# Mutations in a helical minibinder against a bacterial DUF488 domain-containing protein

Target, the DUF488 domain-containing protein: MINLFNIGFTQKTAEEFFGILRNNKIDCLVDVRLNPNGQLSRFAFEKDLPYFLDKLADGCKYVHRVDFAPKKELLKEVRTKGSAMSKDYKLFEKAFKQQLERESKIENFVEQFNKYHNVVLLCSEPTTEKCHRRVISEVLLNKFSSAIKFGGNL

Starting binder, 68 residues: DPTAGMTAAERTRFERAELLKDFEGLMREADKEIAETGSEAYRAFLREVKRVIRGWYRRSLREIDEAN

Co-folded model of the target and the binder:
Amino acid sequence: MINLFNIGFTQKTAEEFFGILRNNKIDCLVDVRLNPNGQLSRFAFEKDLPYFLDKLADGCKYVHRVDFAPKKELLKEVRTKGSAMSKDYKLFEKAFKQQLERESKIENFVEQFNKYHNVVLLCSEPTTEKCHRRVISEVLLNKFSSAIKFGGNL
Amino acid sequence: DPTAGMTAAERTRFERAELLKDFEGLMREADKEIAETGSEAYRAFLREVKRVIRGWYRRSLREIDEAN
């Protein structure tokens, strides 16, 4: 049984971020960002985050699942000021859910991560209400209800 | 983008300030773990991790300056 969590790094100090991961015994962090560099929090850059997870979160593993990120075209559409999708996040969620179901390798998630107990989905946002990681966690929980349970938003 | 409209100098100062907060957070986490363990071997390991964090901080400062 996989316990699935969500975490973000915006509005967290590095102490808070790694402390939370360690205190919840997170075994593997799954990065679902399209571009895992260039954010303001440099400790979360893909080139550095695996080292910090290993050394400050008890050997927590790092995996980047870029196929769980919204495609560049979808992100551009939701970020276009005045577009229908920028005005109604539910339209983005519908389109992204279709992407996950049609194009991502979501079927192999359990096979890839069943060797871990506590798995966290990472994106930058401090909360999940307007973040694609919530759509991912909802799809996974629905599709794999016998193998995945919800651990919480961290 | 929190840096939208900033000059290069303003962006450099802002990014350096944010990096310092990240550096201090990493060091505080390492210090917390040092304080929590009863193992001198693990404390010595974490002191080496702190040395690596300092190197990362100095490299990141250079990267910020060169990018702006």

The target site comprised a nonpolar patch (A14, F18, F43, F52, L56), bordered by E15 and R22, by D48, Y51 and K55, and by L40 and R42. L26 on binder helix 1 and W56 on helix 2 lay against this patch. All structures and binding effects described here were computed, and none was measured experimentally. Each design was made from, and compared with, the best design so far, termed the current lead. Mutations always refer to the binder.

## E36I/F45Y

The model predicted greatly impaired binding for E36I/F45Y. On helix 1, E36 had formed a salt bridge with target R22, whereas I36 made no steady contact. On helix 2, Y45 kept the packing of F45 against target K55 and added a hydrogen bond to it. The lost salt bridge may have outweighed that gain, but the mutations were not tested separately.

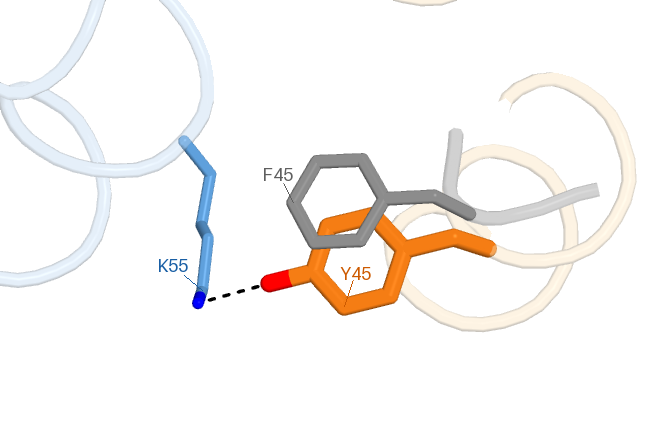
F45Y beside target K55, with the old side chain in gray, the new one in orange and target residues in blue. Throughout, dashed lines are the polar contacts of just the one model drawn; the description keeps to bonds found in a majority of the models.

## V49A

V49A was predicted to destabilize the complex severely. V49 on helix 2 had rested against target K55, and with alanine the binder could no longer be placed reliably. Alanine probably left too little nonpolar bulk to meet the aliphatic part of the lysine.

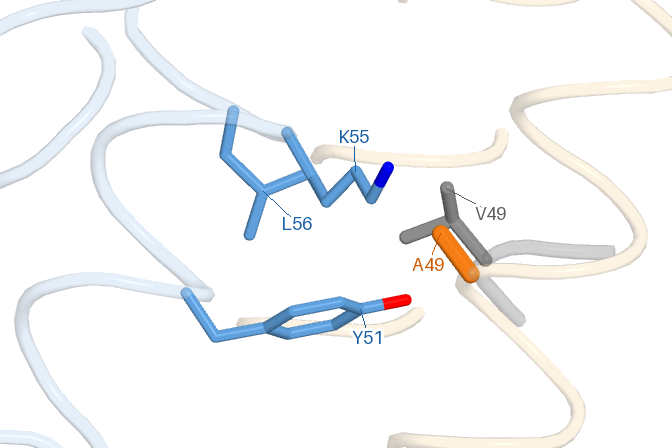
V49A with target Y51, K55 and L56.

## V52I

With V52I, predicted binding got worse. Both side chains packed against target Y51 from helix 2, and binder P2 gained contact with target L40. These contacts did not explain the decline.

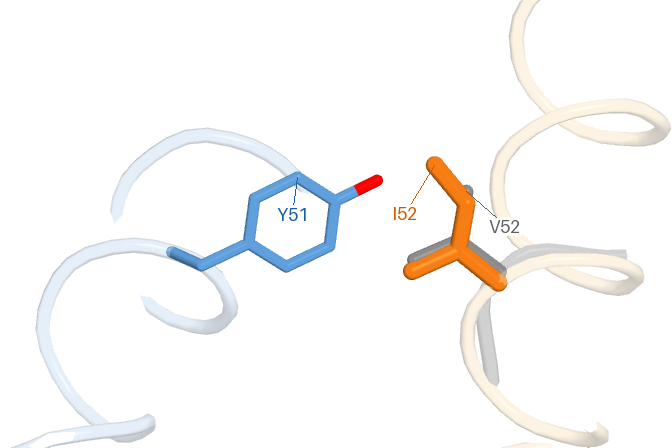
V52I beside target Y51.

## L26A

In the L26A variant, modelled recognition of the target was far poorer. L26 had reached target A14, F18, F43 and F52, and its truncation left no dependable binding geometry. The leucine likely anchored helix 1 by covering a nonpolar surface that a methyl group could not.

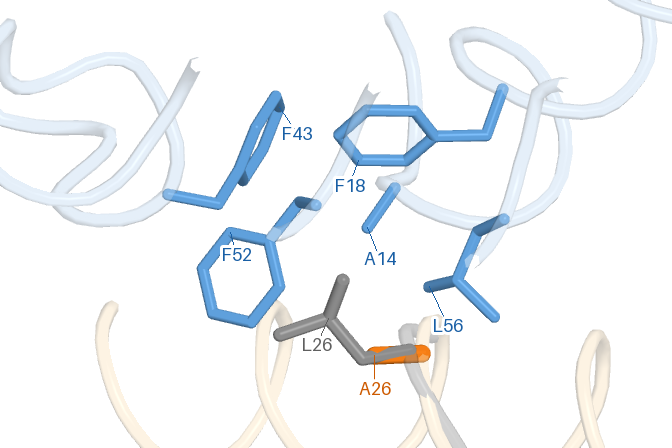
L26A laid onto the earlier design's pose, with target A14, F18, F43, F52 and L56.

## K32H/I64F

Next to the current lead, K32H/I64F was expected to bind far more weakly. K32 on helix 1 had only grazed target E15 and R22, while I64 on helix 2 had packed against target R42. The variant's placement was uncertain. Either new ring might have fitted poorly, and neither could be singled out.

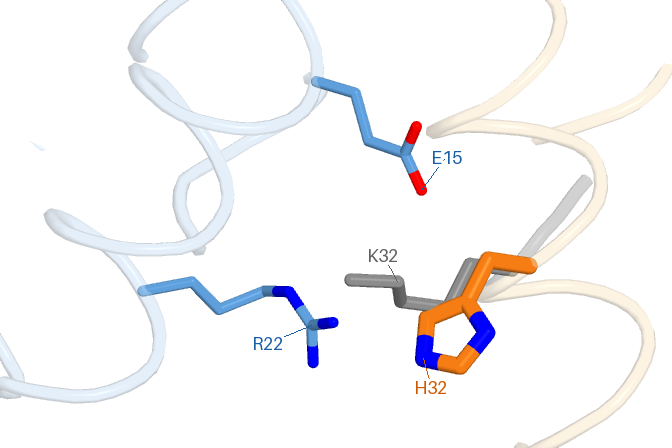
K32H superimposed on the earlier design's pose, near target E15 and R22.

## L26W

Model output for L26W indicated greatly impaired binding. Tryptophan retained target F43 and F52 but exchanged A14 and F18 for R42. The binder shifted, separating its E18 from target L40 and its R28 from target E15. The indole was presumably too large for the space that leucine had filled.

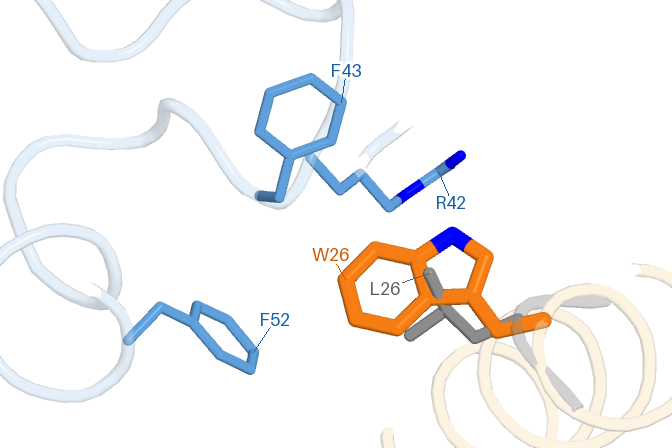
L26W with target R42, F43 and F52, the old binder laid onto the new pose.

## L26I/W56V

The computed outcome of L26I/W56V was a strongly destabilized complex. L26 had occupied the nonpolar patch, and W56 had packed against target R42, F43, D48 and F52 while hydrogen bonding to D48. No convincing bound arrangement emerged for the variant. Valine lacks the reach and the donor of tryptophan, and isoleucine branches closer to the backbone than leucine, so either mutation could have contributed.

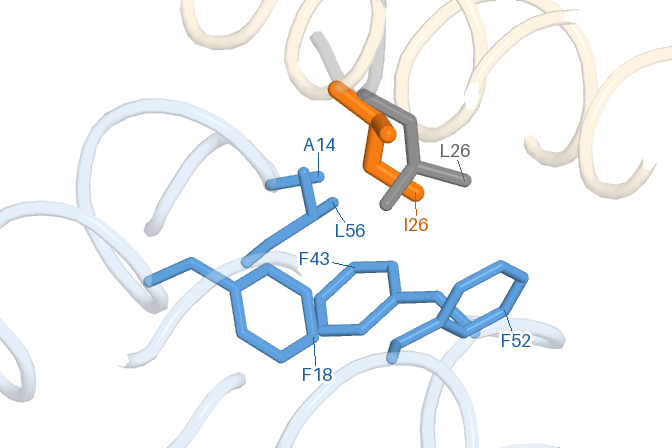
L26I overlaid on the earlier design's pose, among target A14, F18, F43, F52 and L56.

## R28A

For R28A, predicted binding got better. On helix 1, alanine kept some contact with target E15 but gave up the arginine's salt bridge to it. Binder P2 gained contact with target L40, as it also had in poorer designs, so the contacts offered no clear explanation. The salt bridge appeared dispensable, and R28A replaced the starting design as the current lead.

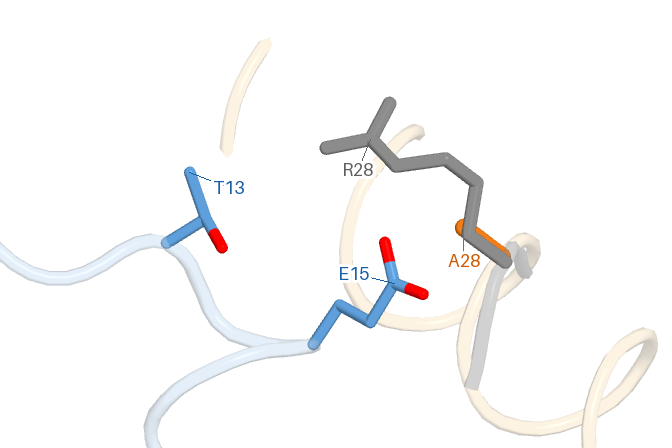
R28A near target T13 and E15.

## E29L/V52N

In the E29L/V52N variant, computed recognition was better. E29 on helix 1 had formed a salt bridge with target R22, but lay near the like-charged target E15 and against nonpolar F18 and L56. Leucine kept the nonpolar contacts without the charge. N52 preserved valine's packing against target Y51 and added a hydrogen bond to it.

Elsewhere, target F43 gained contact with binder W56 and lost it with L26, and binder D22 and G25 lost hydrogen bonds to the target backbone. Relief of repulsion, the new bond to Y51, or both may have accounted for the improvement. Both mutations were carried forward with R28A.

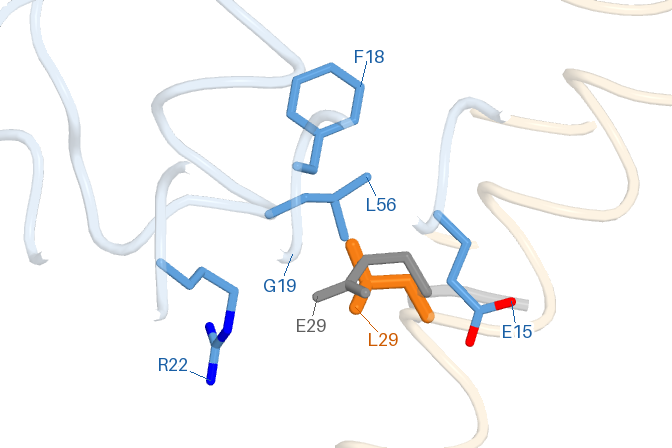
E29L with target E15, F18, G19, R22 and L56.

## E24K

Compared with the current lead, E24K was predicted to bind about equally well. Neither side chain at this helix 1 position engaged the target steadily, which probably explained the tolerance of a charge reversal. The mutation was not retained.

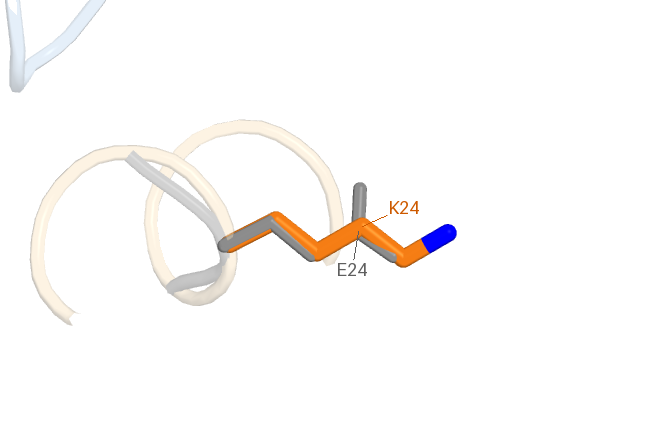
E24K, with no target residue close enough to be drawn.

## V49L/N52A

For V49L/N52A, the model indicated severely impaired binding. L49 extended beyond valine's contact with target K55 to reach Y51 and L56. A52 still touched target Y51 but lost the hydrogen bond. Crowding at position 49 or the missing polar interaction could have been responsible, and the wider contact did not translate into a better design.

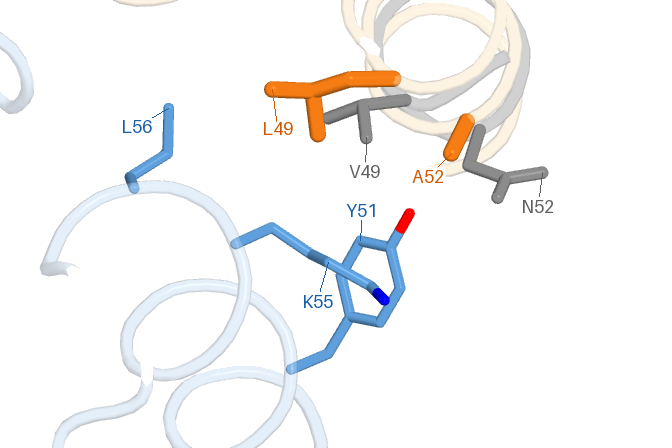
V49L/N52A with target Y51, K55 and L56.

## F14I/A28R

F14I/A28R left the predicted stability of the complex essentially unchanged. On helix 1, I14 packed against target L40 as phenylalanine had. Arginine restored the salt bridge to target E15, which A28 only brushed. The earlier advantage of alanine may therefore have depended on neighboring residues, or its loss may have been offset by F14I. The current lead was kept.

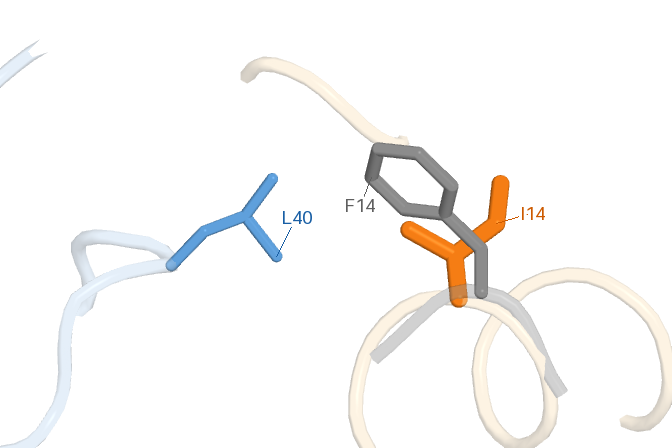
F14I beside target L40.

## W56M

With W56M, modelled binding got much worse. Methionine still touched target D48 and F52 but lost R42, F43 and the hydrogen bond to D48. Binder I64 also left target R42. New contacts from binder D22 and S60 to target R42, and from L26 to target F43, did not compensate. This suggested that the site favored the broad ring and NH donor of tryptophan over a flexible nonpolar chain.

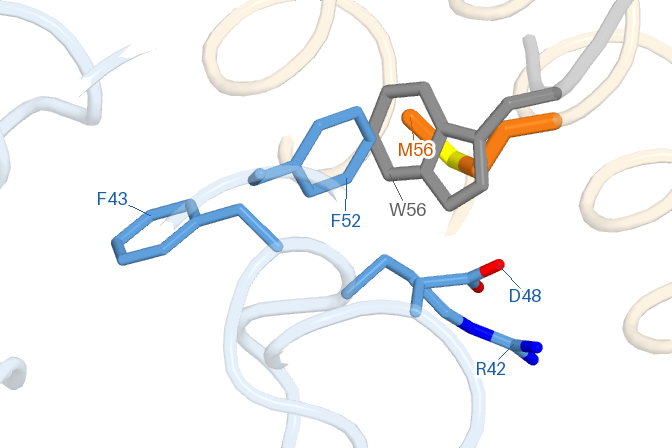
W56M with target R42, F43, D48 and F52.

## F14M/E33D

In the F14M/E33D variant, predicted recognition remained about the same. M14 maintained the packing against target L40, and D33, also on helix 1, maintained the salt bridge with target R22. Each replacement apparently supplied the same chemistry as its predecessor, and neither was carried forward.

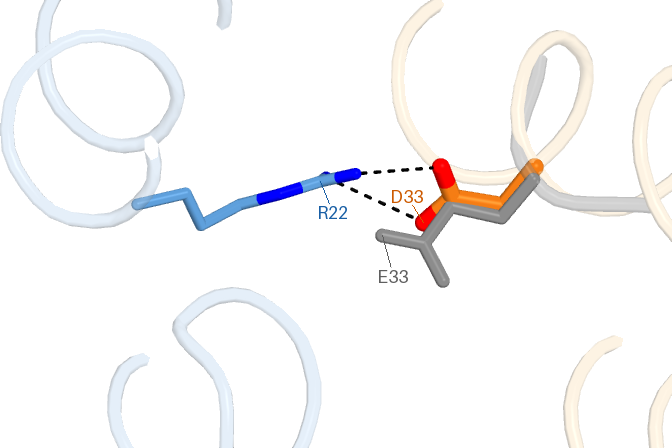
E33D beside target R22.

## G25L

Relative to the current lead, G25L was expected to bind much less well. G25 on helix 1 had lightly touched target A14 and E15, and the leucine variant could not be positioned with confidence. The binder helix probably passed too close to the target here to accommodate a bulky side chain.

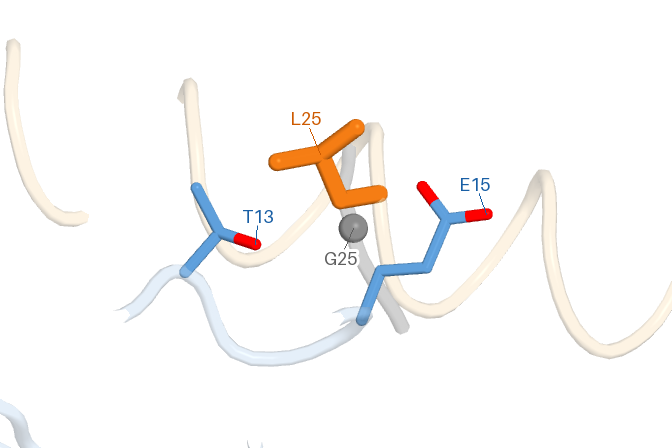
G25L near target T13 and E15.

## E33M

Model output for E33M showed improved binding. The glutamate's salt bridge with target R22 gave way to methionine packing against R22 and L56. A long, uncharged side chain plausibly suited this edge of the nonpolar patch, where it could lie along the arginine and also reach the leucine. E33M was added to the current lead.

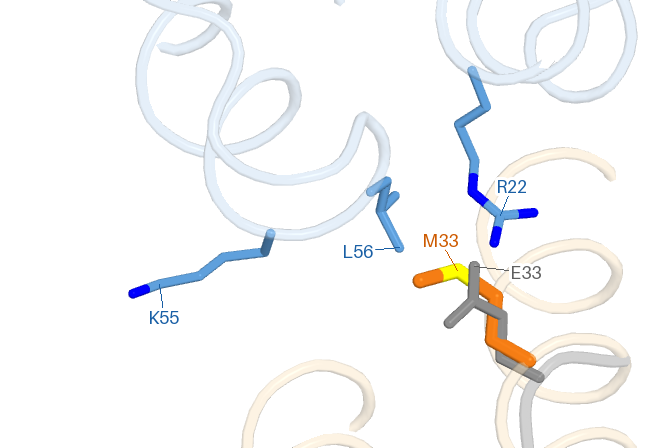
E33M with target R22, K55 and L56.

## E18V/N52I

E18V/N52I was computed to destabilize the complex. On helix 1, position 18 switched from target L40 to R42, while I52 packed against target Y51 without asparagine's hydrogen bond. Binder F14 lost target L40, and binder L19 and W56 lost target R42, although binder P2 and E15 gained target L40 and Q39, respectively. The decline was consistent with the earlier V52I result, but the rearranged contacts may also have mattered.

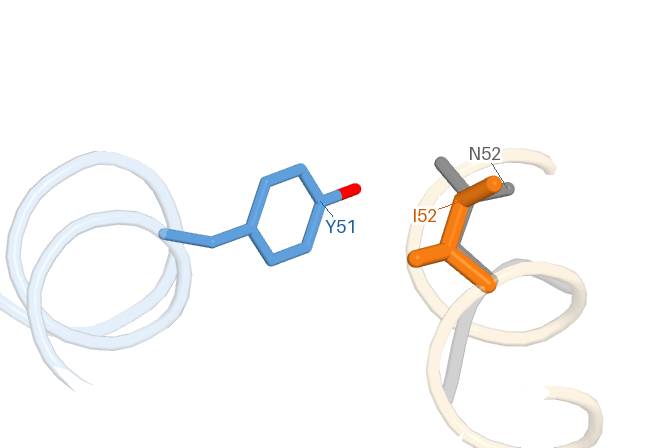
N52I beside target Y51.

## E18R

Next to the current lead, E18R was predicted to bind about as well. Arginine kept the glutamate's packing against target L40 and added a hydrogen bond to S41 in the same loop. The aliphatic stem common to both side chains may have mattered more than their charge. The mutation was not adopted.

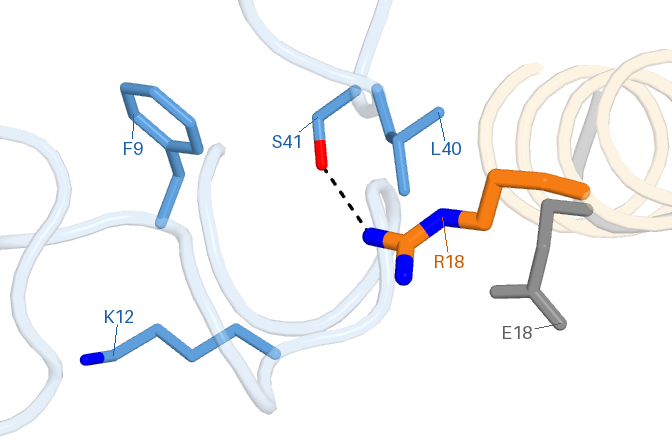
E18R with target F9, K12, L40 and S41.

## Final design: R28A/E29L/E33M/V52N

The best design overall had this sequence: DPTAGMTAAERTRFERAELLKDFEGLMALADKMIAETGSEAYRAFLREVKRNIRGWYRRSLREIDEAN

It was predicted to bind far better than the starting design, and its interface was modelled with confidence.

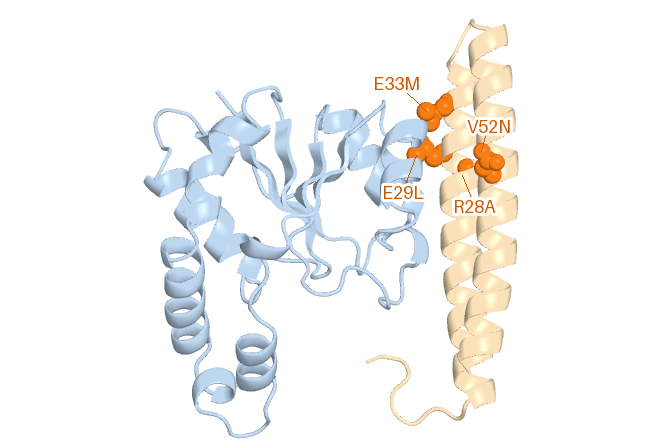
The final complex, with the target in pale blue, the binder in pale orange and the side chains of R28A/E29L/E33M/V52N as orange spheres.

## What the predictions favored

The predictions favored an interface built on binder L26 and W56: a leucine fitted to target A14, F18, F52 and L56, and a tryptophan spanning target R42, F43 and F52 while hydrogen bonding to D48. Beside these, the better designs kept glycine at position 25 and valine at position 49, against target K55.

Around this core, they favored extending the nonpolar surface with binder L29 toward target F18 and M33 toward target R22 and L56, together with a hydrogen-bonding N52 at target Y51. The benefit of L29 and N52 was seen only as a pair. Salt bridges from binder positions 28 and 33 were dispensable, position 14 accepted other nonpolar residues in paired mutations, and positions 18 and 24 tolerated charge reversal.

The predictions argued against shrinking or enlarging L26, replacing W56 with a smaller nonpolar residue, adding bulk at G25, truncating V49 or placing isoleucine at position 52. E36I/F45Y, K32H/I64F and V49L/N52A were also combinations to avoid, although the responsible mutation in each remained unresolved.